A tyrosine on a helix, with hydrophobic side chains close by and arginines farther along the surface, distinguished one face of the target, the chloroplast photosystem II repair protein PSB27-H1 of Arabidopsis thaliana. The binder was a nanobody.

Target sequence: AEDEEYIKDTSAVISKVRSTLSMQKTDPNVADAVAELREASNSWVAKYRKEKALLGKASFRDIYSALNAVSGHYVSFGPTAPIPAKRKARILEEMETAEKALTRGR

Starting nanobody: EVQLVESGGGLVQPGRSLTLSCAASGFTIGIAFVGWYRQAPGKQRELVAAIEGGDSEYADSVKGRFTISRDNAKNSIYLQMNSLRPEDTALYYCALFILFLSELPEDEYKYWGQGTQVTVSS

All structures and effects on binding described here were computed, and none was measured. Residues are numbered sequentially along each chain, not by an antibody scheme. Each candidate was made from the best design so far, the incumbent, and compared with it.

The first candidate combined I98G and F100L in the nanobody's third binding loop, CDR3. Neither Ile98 nor Phe100 had assignable contacts, because the model could not place the starting design on the target with confidence. Predicted binding remained just as poor. Removing one hydrophobic side chain and shrinking another left the placement unresolved, and the starting design was kept.

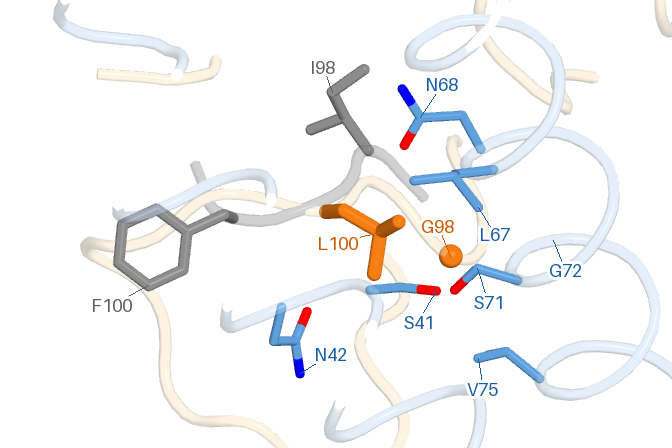
The I98G and F100L swaps near target Leu67, Asn68 and Ser71, with old side chains in gray, new ones in orange and target residues in blue. The close-ups each come from a single predicted structure, whose polar contacts are dashed; the text goes by what most predictions agree on, which may be fewer bonds.

The swap E106D shortened an acidic CDR3 side chain that had no known partner. The candidate was no more likely to bind, by the model. Aspartate held the same charge closer to the backbone, but no reliable pose emerged.

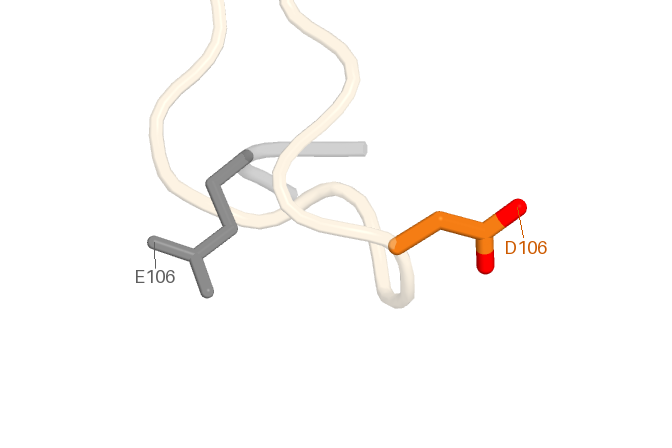
E106D, with the old binder laid onto the new pose and no target residue near enough to draw.

At the same position, E106Q exchanged the glutamate for a neutral amide of similar size. Predicted affinity stayed equally low, and the pose stayed uncertain. Since neither shortening nor neutralizing Glu106 had mattered, this residue was probably not the main obstacle.

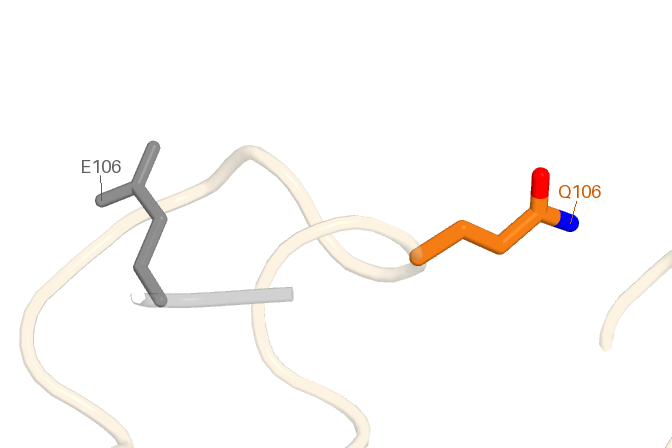
E106Q, with the old binder overlaid on the new pose and no target residue within drawing range.

Another candidate paired I98G with E106D, again at positions without defined contacts. It was predicted to bind as poorly as the incumbent. The combination gave no dependable interface to interpret, and both swaps were dropped.

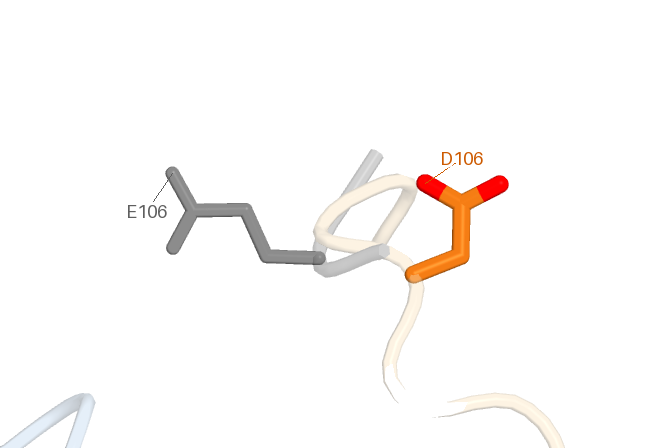
The E106D swap of this pair, with the old binder laid onto the new pose and no target residue close enough to show.

Next, F100L alone replaced the aromatic ring of Phe100, still without an assigned partner, with a smaller branched side chain. Predicted binding was about the same. With neither version securely placed, the comparison said little about which side chain the target preferred there.

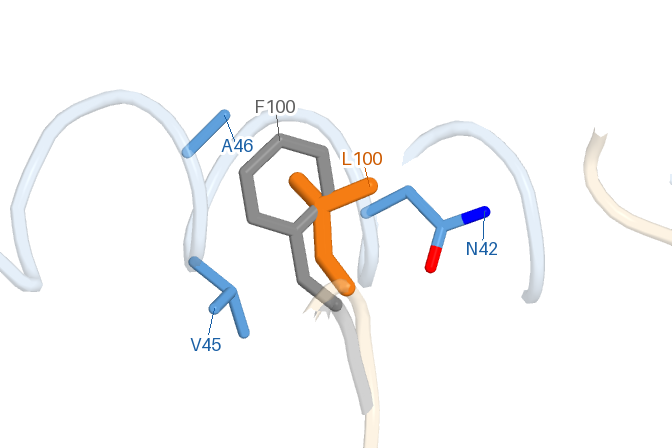
F100L beside target Asn42, Val45 and Ala46.

The neighboring swap, L99I, moved the side-chain branch closer to the backbone at a CDR3 position whose contacts were likewise unknown. It was expected neither to help nor to hurt. A change of shape at constant size did not settle the pose, and Leu99 stayed.

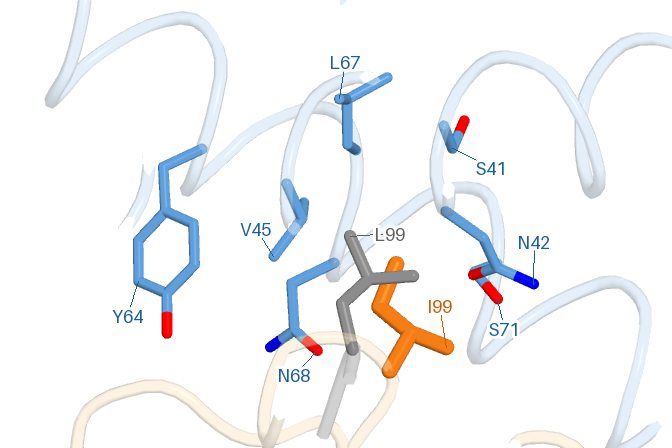
L99I among target Val45, Tyr64, Leu67 and Asn68.

The swaps I98S and L99S together replaced adjacent hydrophobic residues, neither with established contacts, by small polar ones. The model gave this candidate equally poor prospects of binding. It too lacked a trustworthy pose, so the starting design remained the incumbent.

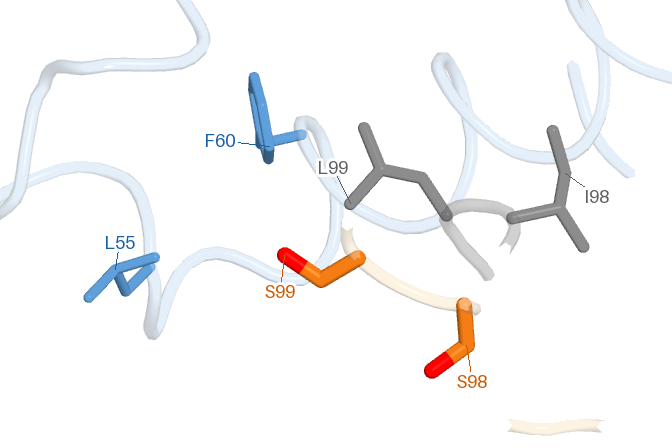
I98S and L99S near target Leu55 and Phe60, with the old binder laid onto the new pose.

The swap I98S was then made alone, replacing the unplaced Ile98 while retaining Leu99. Predicted affinity rose, and the candidate became the incumbent. The nanobody now had a defined pose, in which Ser98 formed a hydrogen bond with target Tyr64. A small hydroxyl-bearing side chain plausibly suited this spot better than a bulky hydrocarbon. Because the same serine had brought no gain alongside L99S, the benefit appeared to depend on a hydrophobic neighbor at position 99.

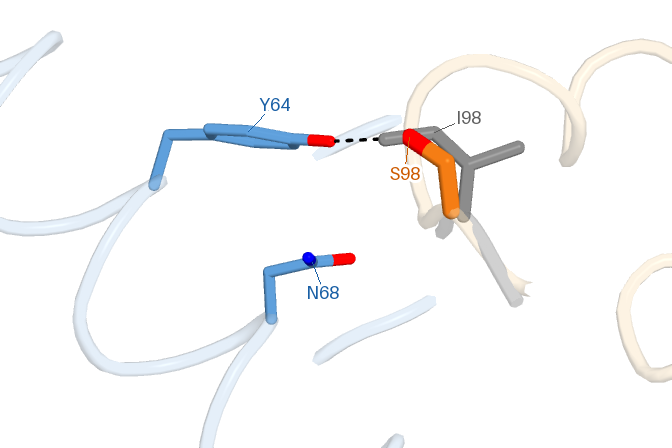
I98S beside target Tyr64 and Asn68.

With S98G, the side chain that hydrogen-bonded to target Tyr64 was removed altogether. This was predicted to weaken binding greatly, and the model could no longer place the nanobody reliably. Relief from the bulk of isoleucine was therefore unlikely to be the whole advantage of serine. Glycine offered no hydroxyl and may also have made the loop too flexible. Ser98 was retained.

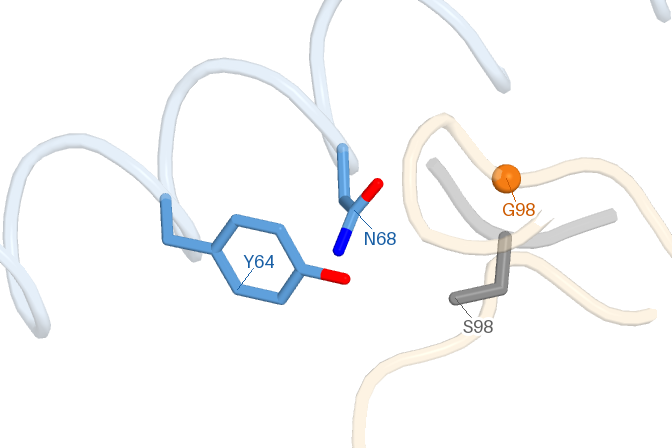
S98G beside target Tyr64 and Asn68.

The next candidate carried I29V in CDR1 and G53R in CDR2. Ile29 had made no consistent contact with the target, and Gly53 had only grazed target Arg90. The pair was predicted to bind better, and both swaps were carried forward. Val29 still had no regular partner, whereas Arg53 formed a hydrogen bond with target Ser65 and a salt bridge with target Glu94. It also lay against target Arg90, bringing like charges together, while the backbone of binder Ile31 lost a hydrogen bond to target Tyr64. The new polar contacts may have outweighed these costs, although neither swap was tested alone and the credit could not be divided.

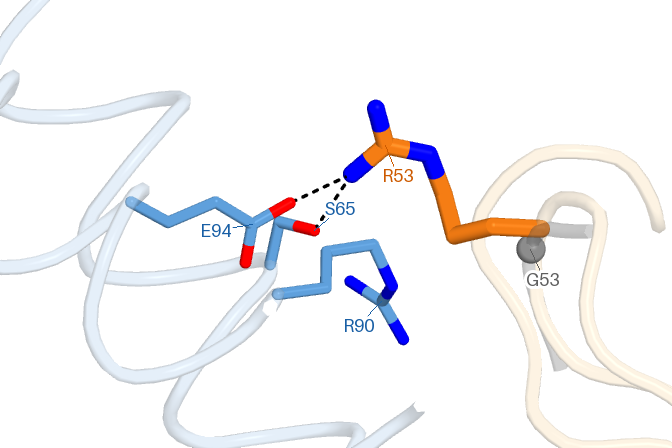
G53R with target Ser65, Arg90 and Glu94.

In CDR3, F97D put a short acid in place of a ring that had rested against target Asn68, Ser71, Gly72 and Val75. Predicted affinity fell steeply, and no credible pose remained. Small residues such as serine and glycine leave a shallow surface on a helix that a flat ring can cover. Aspartate probably left that surface exposed while introducing a charge that was costly to bury. Phe97 stayed.

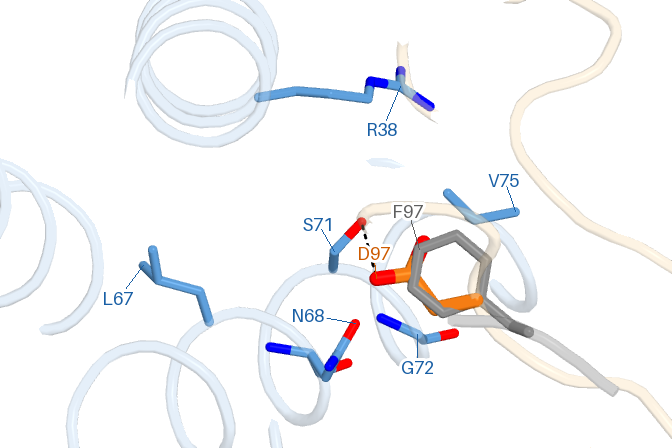
F97D near target Asn68, Ser71, Gly72 and Val75.

In CDR2, D55Y replaced an aspartate that had formed salt bridges with target Lys86 and Arg90, and had met target Arg87 through packing and a backbone hydrogen bond. The candidate was far less likely to bind, by the model, and was set aside. Its placement was too uncertain for new contacts to be read. A large neutral ring was presumably a poor substitute for a compact negative charge in this basic cluster.

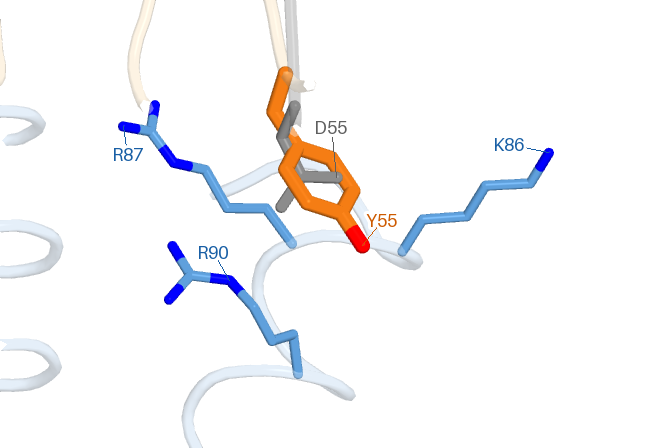
D55Y with target Lys86, Arg87 and Arg90.

Near the end of CDR3, K110L exchanged a lysine that only brushed target Val75 for an uncharged, hydrophobic residue. The swap was predicted to strengthen binding and passed into the incumbent. Leu110 made just as little contact with Val75, so its own interactions did not explain the gain. Elsewhere, binder Phe100 now packed against target Leu55 and Phe60, and binder Tyr109 against target Asn42. The effect may have been indirect, arising from a shift in how the loop sat.

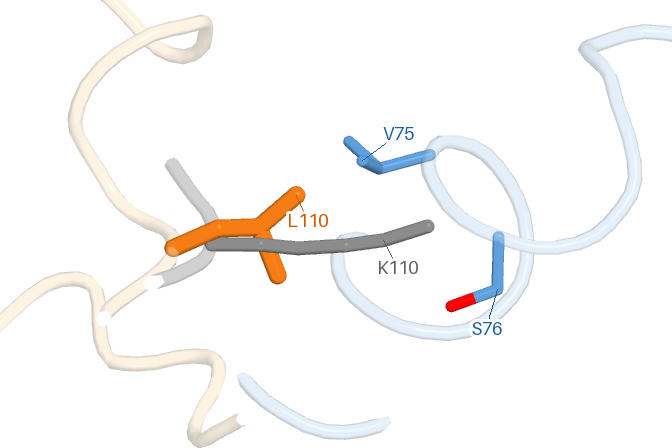
K110L near target Val75 and Ser76.

The swap D55E kept the negative charge at position 55 and added a methylene group. In the incumbent, Asp55 had a salt bridge to target Arg90, along with packing and a backbone hydrogen bond to target Arg87. The candidate was predicted to bind much worse, and Asp55 was kept.

Glu55 nevertheless preserved those contacts and added a salt bridge to Arg87. Binder Phe33 also gained contact with Arg87, and binder Asp107 gained a backbone hydrogen bond to target Arg38. Against this, the hydrogen bond from binder Tyr37 to target Ser76 disappeared, as did the backbone bond from binder Phe97 to target Asn68, and binder Glu106 approached the like charge of target Glu39. The longer side chain may have satisfied its own partners by displacing the rest of the nanobody. Taken with D55Y, this suggested that length mattered here even when charge was conserved.

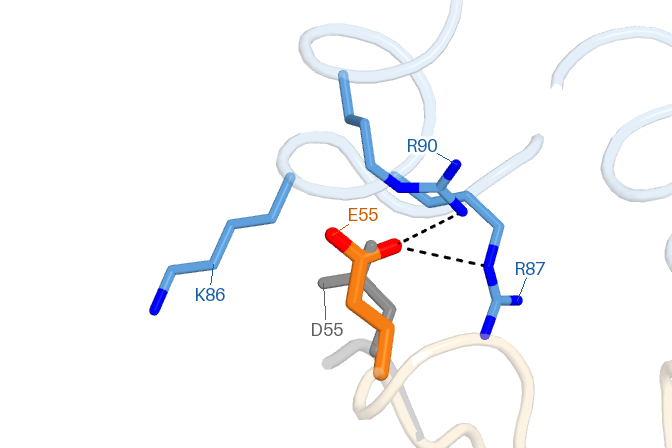
D55E with target Lys86, Arg87 and Arg90.

With F97Y, a hydroxyl was added to the ring covering target Asn68, Ser71, Gly72 and Val75; Phe97 also had its backbone hydrogen bond to Asn68. Predicted affinity dropped sharply, and the incumbent stood. Tyr97 kept the backbone bond and most of the packing, but its side chain left Asn68 and both touched and hydrogen-bonded to target Arg38. Binder Ile31, Phe33 and Leu99 gained contacts with target Asn68, Ser76 and Ser41, respectively. Meanwhile, binder Leu47 and Phe100 drew away from target Ser76 and Leu55, and binder Glu57 lost its hydrogen bond to target His73. Accommodating the hydroxyl seemed to have shifted the interface into a less favorable arrangement.

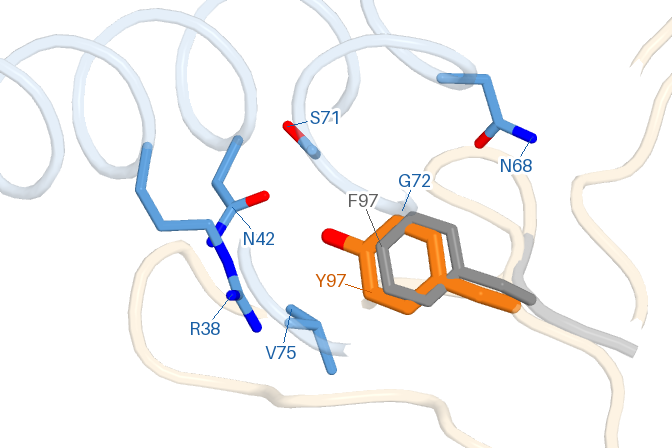
F97Y among target Arg38, Asn68, Ser71, Gly72 and Val75.

The swaps F33W and F100V enlarged a ring in CDR1 and removed one from CDR3. Phe33 had lain against target Ala69, Gly72 and His73. Phe100 had packed against target Arg49, Leu55, Phe60 and Tyr64, with backbone hydrogen bonds to Arg49 and Tyr64. Together the swaps were expected to hurt binding badly, and neither was adopted.

Trp33 kept the old contacts and extended to target Phe77 and Arg87. Val100 held the backbone bonds but packed only against Tyr64. Binder Asp55 regained its salt bridge to target Lys86, binder Tyr109 moved from target Asn42 to Arg38, and binder Leu47 and Glu57 lost their respective contacts with target Ser76 and His73. Reduced hydrophobic packing at position 100 was a plausible cause, but crowding by tryptophan could also have contributed.

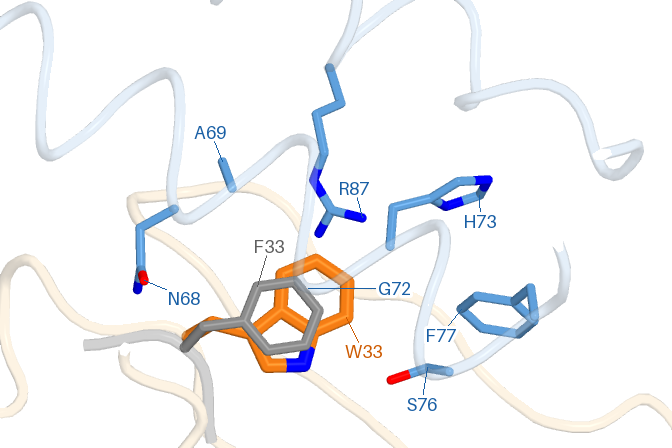
F33W among target Ala69, Gly72, His73, Phe77 and Arg87.

A further candidate combined S98G with F100L, altering the serine bonded to target Tyr64 and the ring lodged among target Arg49, Leu55, Phe60 and Tyr64. By the model, binding became far less likely, and the pose was again uncertain. S98G alone had caused a large predicted loss in an earlier incumbent, so this result could not show whether Leu100 was tolerable. Neither swap was kept.

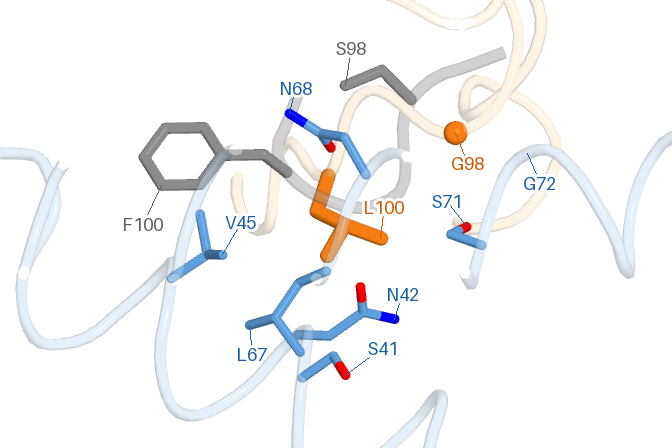
S98G and F100L near target Val45, Leu67, Asn68 and Ser71, with the old binder laid onto the new pose.

The best design overall was thus the incumbent carrying I29V, G53R, I98S and K110L. It was predicted to bind far better than the starting nanobody, although confidence in its modelled interface was only moderate.

Final nanobody: EVQLVESGGGLVQPGRSLTLSCAASGFTVGIAFVGWYRQAPGKQRELVAAIERGDSEYADSVKGRFTISRDNAKNSIYLQMNSLRPEDTALYYCALFSLFLSELPEDEYLYWGQGTQVTVSS

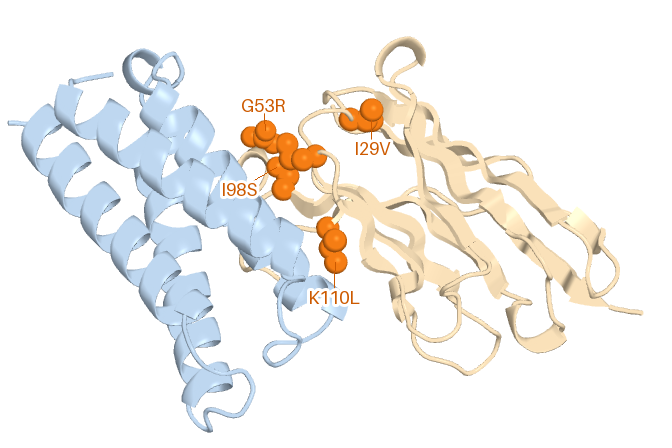
The whole final complex, with the target in pale blue, the binder in pale orange and side chains that differ from the start as orange spheres.

Against this target, the predictions favored a CDR3 that set a small hydrogen-bonding residue among hydrophobic ones. Phe97 covered the helix surface around target Gly72, Ser98 bonded to target Tyr64, Leu99 packed against target Val45 and Leu67, and Phe100 reached target Leu55 and Phe60. Backbone hydrogen bonds to target Arg49, Tyr64 and Asn68 supported this stretch. Leucine was preferred to lysine at position 110, apparently for indirect reasons.

For the basic patch at target Arg87 and Arg90, the favored design supplied acids from CDR2, namely Glu52, Glu57 and the short Asp55, while Arg53, introduced together with Val29, reached target Ser65 and Glu94. Binder Phe33 and the framework residues Tyr37 and Leu47 engaged the target helix from Ala69 to Phe77. The predictions argued against glycine or isoleucine at 98, serine at 99 beside Ser98, an acid or an added hydroxyl at 97, a longer side chain at 55, and tryptophan at 33 combined with valine at 100. They favored preserving the fit of the whole interface over gaining a local contact at its expense.